Q: How can a binder grip a site that mixes greasy side chains with acidic ones and exposed backbone? The target is Plethodontid modulating factor, from Sordariales, and the binder is a 93-residue minibinder.

Target: MAKFLALLLTTAAALGLVQAQCPANAVLCGTTIVDTLQCAPEGSLVFITPAGNDPRNCAFHTNEDGLPQGRGAFCCAEGRCFQNGLQASCD

Starting binder: MKKILKQIKKFIKKAKKEGDKKAVEGLKYYYDILKKLAKASASNPSPGPPKPLKKYIKSLYENLQEYKKSDRASKEKLKRIKKLLKELKKELQ

The two are predicted to dock like this:
């Protein structure tokens, strides 16, 4: 089972597939986007992150195409962005 | 597309000069993906940008508008932002 699943993931990477699209119209922590879902790279968040903040500690809205936006982004203290389904809040 | 990529490069140079590392990282991301998608679409010329390319152009357009509204940009970066927004809007029409 694990070898079969790993083989599928390797095959997808070998085909050069684009990262999975983030859920549309959601609010996602940077850790959720980059680490959990892996649906956008950290570099895509850095430009839209409010000044002085680490994107992983911030929450971002996604648009109807599943792309993170700078509009309405808010940042939490380090390690304090909490993901609850498709909504995010500071702890 | 060449004009958009050229304007992004000019913006990156300005952001580097100002030490704005976050803008450089974000702009490089958009530059790389738009360049790759534009290159991929060159073998299938059709009117207007392909769907994946258009999504990233729209994303950059909206995020730059928000950045402009936040009044965080220097006057020199604002000039780059305005030029880039003009080119992005042309591709979205």
């Amino acid at each position: 089972m694990a070898k079969f699943l790993a083989l599928l993931l390797t095959t997808a990477a070998a085909l050069g597939l684009v990262q999975a699209q983030c859920p549309a119209n959601a609010v996602l922590c940077g850790t959720t986007i980059v680490d959990t879902l892996q649906c956008a790279p950290e570099g895509s968040l850095v430009f839209i992150t409010p000044a002085g903040n680490d994107p992983r500690n911030c929450a971002f809205h996604t648009n109807e195409d599943g792309l993170p936006q700078g509009r309405g982004a808010f940042c939490c203290a380090e390690g304090r962005c909490f993901q609850n389904g498709l909504q995010a809040s500071c702890d | 597309m060449k004009k958009i990529l050229k304007q992004i490069k000019k913006f990156i140079k300005k952001a580097k000069k100002e030490g704005d590392k976050k803008a450089v990282e974000g702009l490089k991301y958009y530059y790389d993906i738009l360049k790759k998608l534009a290159k991929a679409s060159a073998s299938n010329p059709s009117p207007g940008p392909p769907k994946p390319l258009k999504k990233y152009i729209k994303s950059l357009y909206e995020n730059l508008q928000e950045y402009k509204k936040s009044d965080r940009a220097s006057k020199e970066k604002l000039k780059r932002i305005k030029k880039l927004l003009k080119e992005l809007k042309k591709e979205l029409q």

A: In general, it has to cover nonpolar surface while giving buried polar groups hydrogen-bond partners. All structures and changes in binding here are predictions, not measurements. Each candidate is made from the template, meaning the best design so far, and compared with it.

Q: What does Y29F do in the binder's helix 2?

A: It is predicted to be tolerated, without displacing the template. Y29 rests against target P41 and S44. Phenylalanine keeps both and adds target A40 and L67, while binder K55 gains a salt bridge to target E64. The hydroxyl seems dispensable.

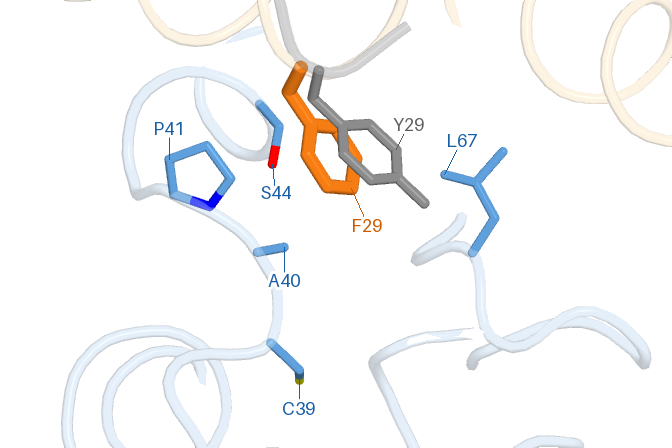
Y29F, with the old side chain gray, the new one orange, and target residues including A40, P41, S44 and L67 blue. Dashes in these pictures mark polar contacts in a single prediction; the text counts only contacts that most of the models share.

Q: And Y29R?

A: That candidate is predicted to bind far worse. It cannot be placed reliably, so its contacts are unknown, but a flexible, charged chain may replace the ring poorly beside target P41.

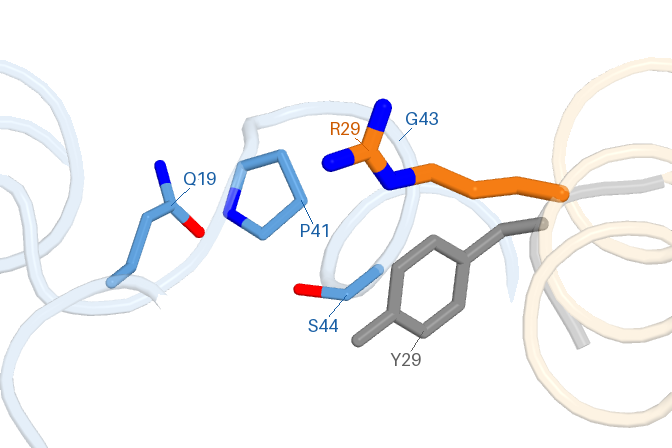
Y29R overlaid on the template's pose, near target P41, G43 and S44.

Q: What about E25H, a turn earlier?

A: The predicted effect is negative. E25 only grazes target G43, and the candidate has no dependable pose, so the contacts leave this unexplained.

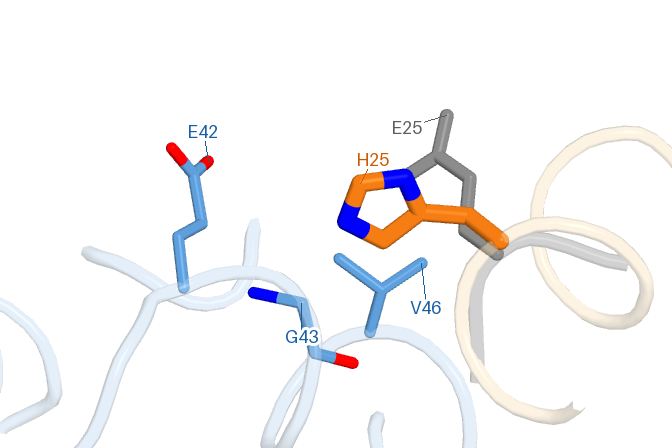
E25H overlaid on the template's pose, near target E42, G43 and V46.

Q: How does L27F fare in the same helix?

A: Predicted binding is about unchanged, so the template stays. Either side chain lies against target F47. Binder Y30 gains contact with that ring as binder L64 loses it, perhaps an even trade.

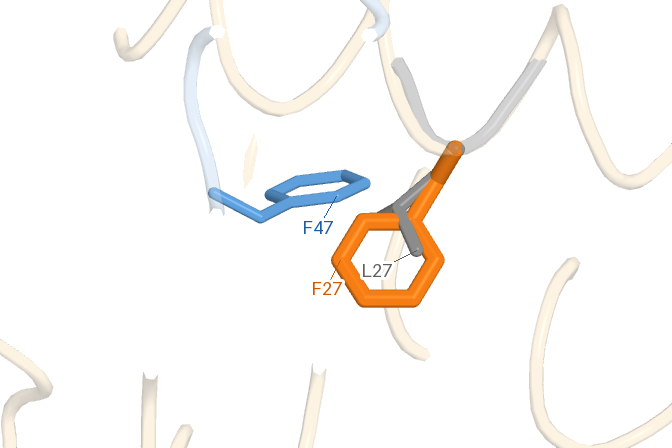
L27F beside target F47.

Q: And G26L, next door?

A: It is predicted to be very damaging. Glycine just brushes target G43, and leucine yields no trustworthy pose. There may be little room where helix 2 approaches the target.

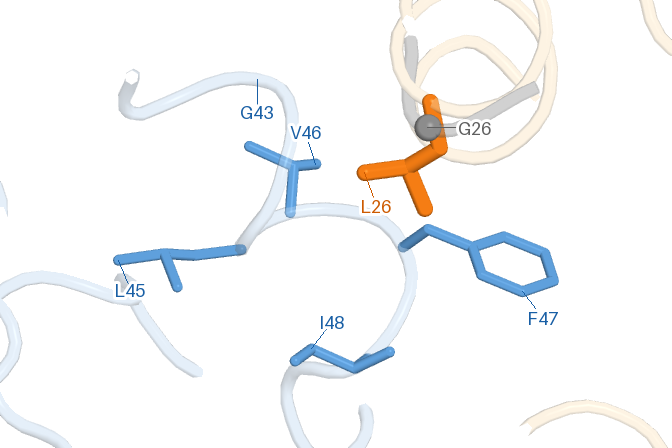
G26L overlaid on the template's pose, near target G43, V46 and F47.

Q: What does G26H do?

A: It is predicted to bind worse, again with uncertain placement. A polar ring and a greasy chain both trail glycine, which suggests that bulk is the difficulty.

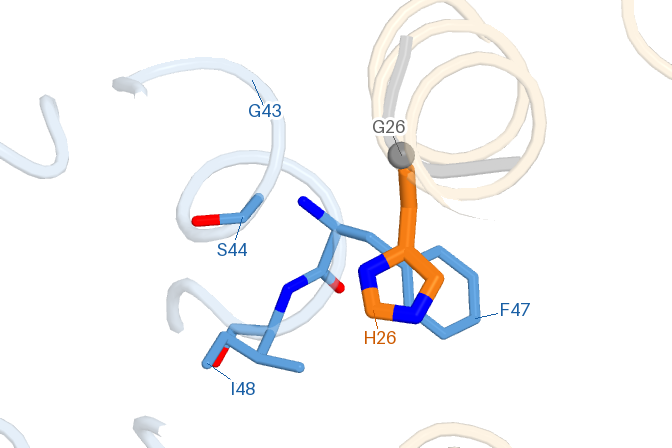
G26H overlaid on the template's pose, near target G43, S44 and F47.

Q: What about reversing a charge with E25K?

A: The substitution is predicted to be damaging. No reliable pose shows what replaces the light touch on target G43, though this result and histidine's suggest that glutamate's shape or charge matters.

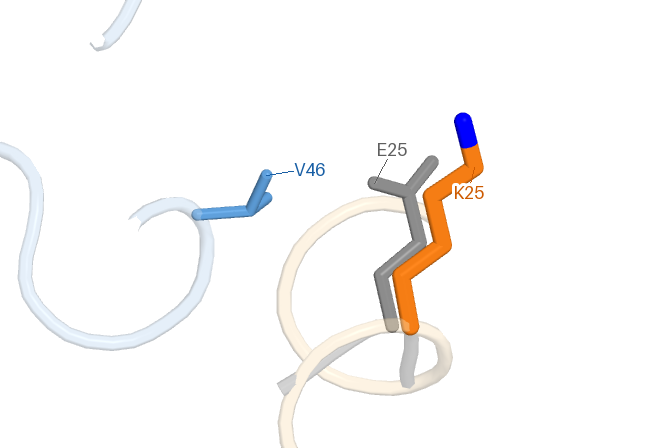
E25K overlaid on the template's pose, near target V46.

Q: And R72F, in a binder loop?

A: Its predicted effect is negative. Arginine hydrogen-bonds to the backbone of target T49 and leans on target A51. The candidate's pose is uncertain, but a phenyl ring cannot donate that bond, a plausible cost.

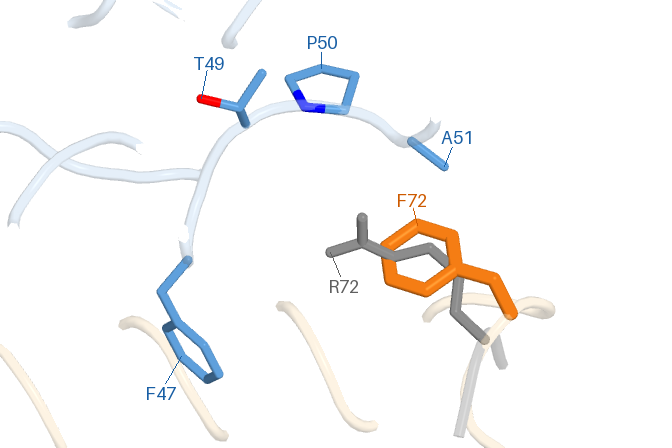
R72F overlaid on the template's pose, near target T49, P50 and A51.

Q: What happens with S59N in helix 3?

A: It is predicted to bind better and becomes the template. Asparagine keeps serine's contact with target L67 and adds a hydrogen bond to the backbone of target P68. The longer polar side chain apparently gains more than is lost when binder L64 leaves target F47.

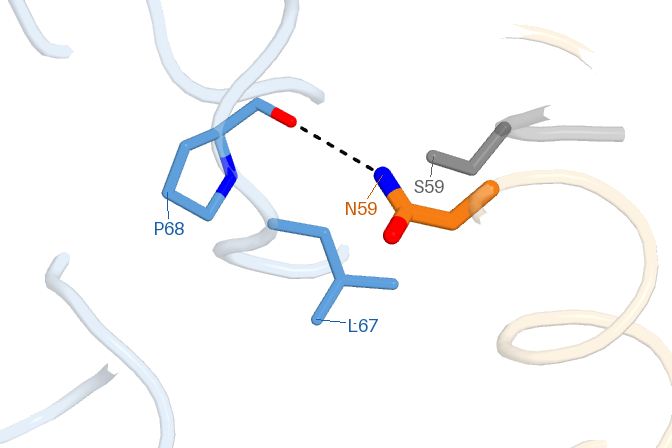
S59N beside target L67 and P68.

Q: How about Y29W+N59M, spanning both helices?

A: The pair is predicted to bind worse. Tryptophan keeps target P41 and S44 and adds A40, while methionine keeps target L67 but loses the P68 bond. The pose also shifts. Binder F11 meets target F47 and binder Y30 bonds to target S44, but hydrogen bonds from binder Y56 to target Q21 and from binder R72 to the target F47 backbone disappear. Neither substitution can be blamed alone.

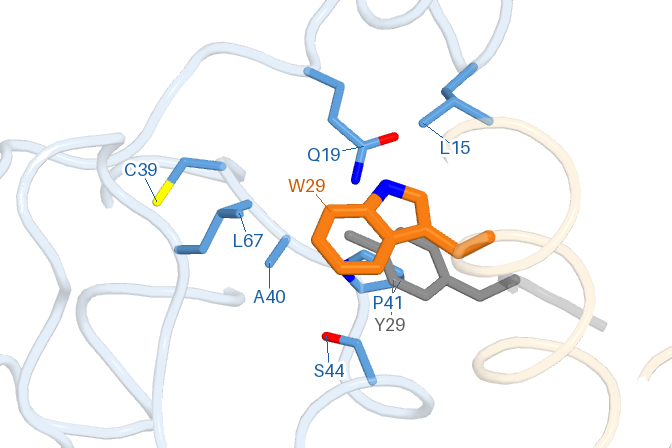
Y29W, from Y29W+N59M, near target A40, P41 and S44.

Q: And E66N in helix 3?

A: It is predicted to be advantageous and is carried forward. Both residues only skim target F47, I48 and G70, so contacts do not explain the gain. Removing a negative charge near an acidic target might help.

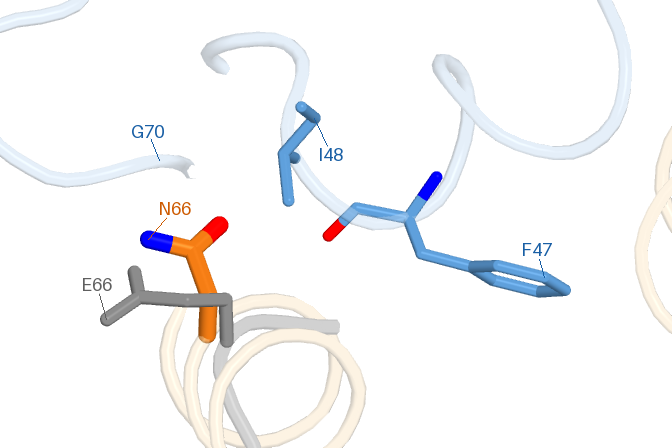
E66N beside target F47, I48 and G70.

Q: What does A23V+Y56W do, in helices 2 and 3?

A: The predicted effect is positive, and both join the template. Valine settles against target F47, which alanine hardly reaches. Tryptophan stays on target L67 but gives up tyrosine's hydrogen bond to target Q21. Binder Y29 also gains target A40, and binder N66 bonds to the target F47 backbone. Fuller nonpolar packing may be responsible, but the credit cannot be divided.

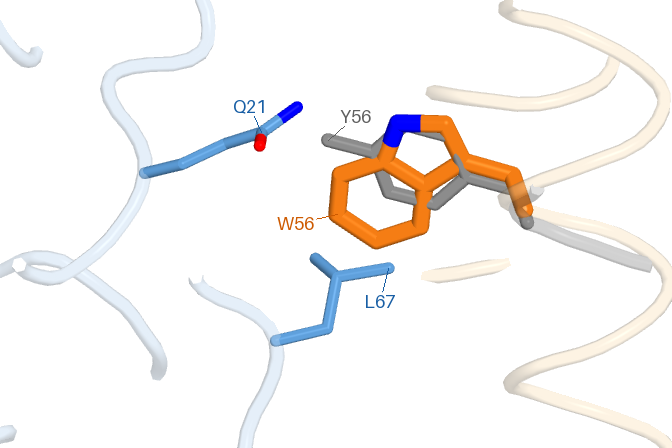
Y56W, from A23V+Y56W, beside target Q21 and L67.

Q: What about N59L?

A: This candidate is predicted to bind far worse. Leucine still touches target L67 but loses the P68 backbone bond, and binder Y29 slips off target A40. Leucine is close to asparagine in size, so the amide probably matters, consistent with serine and methionine also lacking that bond.

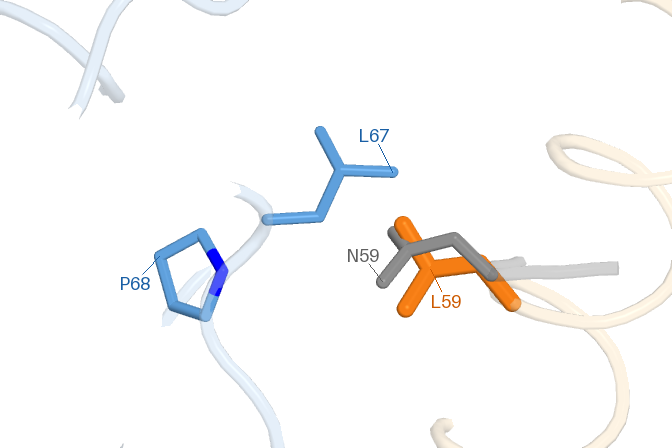
N59L beside target L67 and P68.

Q: And K55R+Y67L, both in helix 3?

A: Together they are predicted to be very damaging. Arginine keeps lysine's salt bridge to target D65 and adds one to target E64, and binder R72 gains contact with target V46. Leucine still touches target F47, but without tyrosine's backbone-to-backbone hydrogen bond. Binder V23 loses that ring, and binder N59 and N66 lose their bonds to the target backbone. Loosening this network may outweigh the added salt bridge, though neither substitution is isolated.

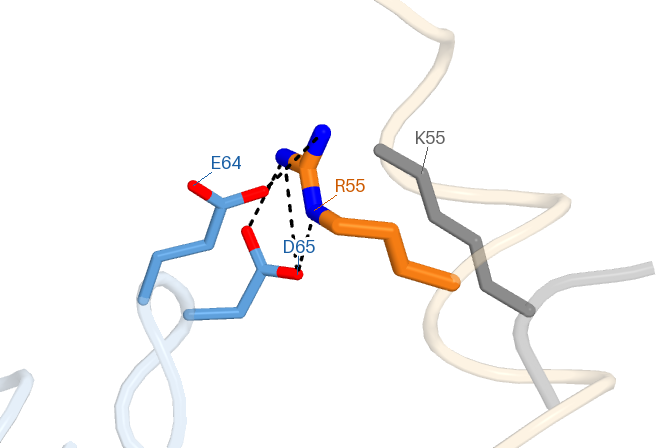
K55R, from K55R+Y67L, beside target E64 and D65.

Q: How does E25L fare?

A: The predicted effect is strongly negative. In this template, E25 lies against target P41 and G43 and hydrogen-bonds to the G43 backbone, whereas leucine scarcely reaches G43. Binder Y29 also loses target S44, and binder N66 its bond to target F47. A need for glutamate's hydrogen bonding would fit histidine and lysine too.

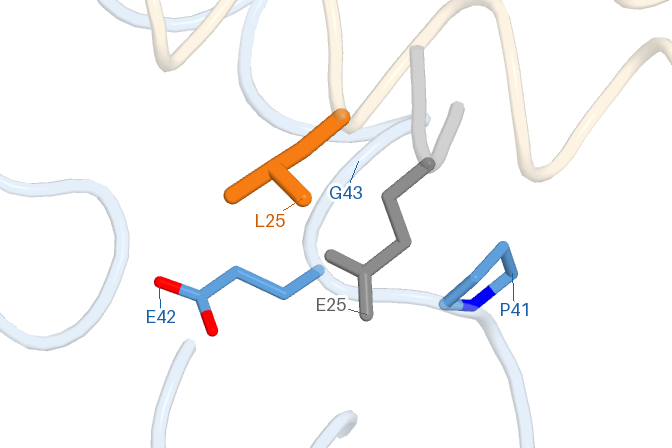
E25L beside target P41, E42 and G43.

Q: What does K55A do?

A: It is predicted to bind better, giving a new template. Alanine still touches target D65, although the salt bridge is gone. The contacts offer no clear reason. An exposed salt bridge may simply not repay the cost of restraining and partly desolvating lysine.

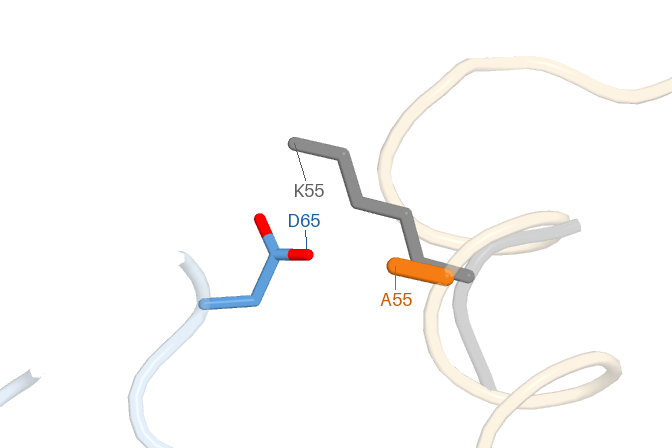
K55A beside target D65.

Q: And R72K in the loop?

A: It is predicted to be neutral, so arginine stays. Both side chains reach target A51, and both residues hydrogen-bond to the backbone of target V46 and T49. Alongside phenylalanine's result, that suggests a long, positive donor suits this position.

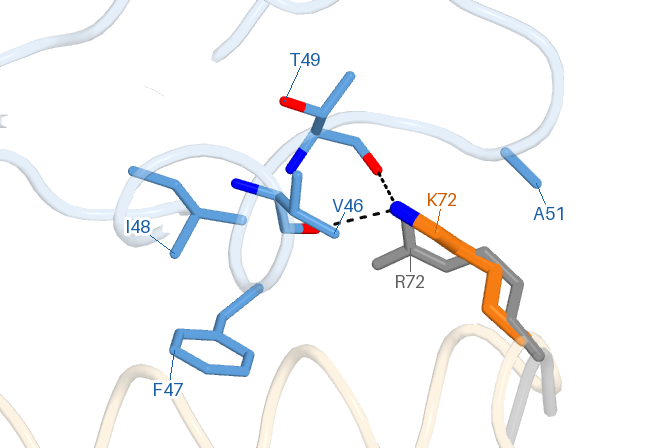
R72K beside target V46, T49 and A51.

Q: Which design comes out best overall?

A: The one carrying A23V+K55A+Y56W+S59N+E66N. It is predicted to bind far better than the start, and its interface is modelled with confidence.

Final binder: MKKILKQIKKFIKKAKKEGDKKVVEGLKYYYDILKKLAKASASNPSPGPPKPLKAWIKNLYENLQNYKKSDRASKEKLKRIKKLLKELKKELQ

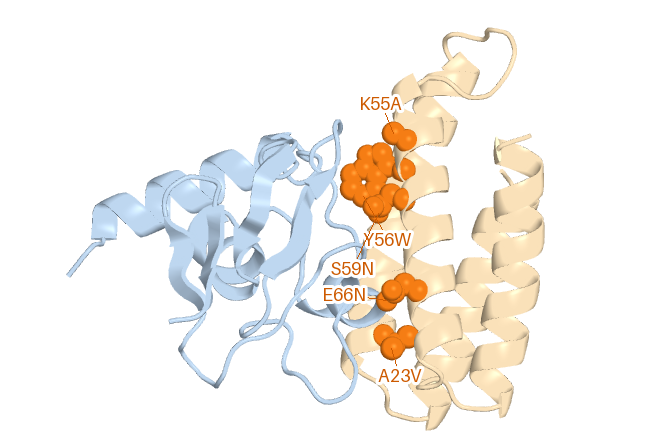
The final complex, with the target pale blue, the binder pale orange and the substituted side chains as orange spheres.

Q: So what does this target want from a binder?

A: The predictions favor nonpolar cover combined with hydrogen bonds to the target's backbone. Binder V23, L27, Y30, L64 and Y67 gather around target F47, and binder W56 covers target L67 and Q21. Tyrosine or phenylalanine at binder position 29 lies over target P41 and S44, while binder K22 touches target V46 and pairs with target E42.

For backbone bonds, they favor glutamate at binder position 25 for target G43, asparagine at 59 for target P68, and arginine or lysine at 72 for target V46 and T49. Binder N63 also bonds to target P68, and binder N66 and Y67 to target F47.

Small residues have their place in the binder too, with glycine favored at 26 and alanine over lysine at 55. The predictions argue against bulk at 26, arginine at 29, histidine or lysine at 25, and greasy replacements for the hydrogen-bonding residues at 25, 59 and 72.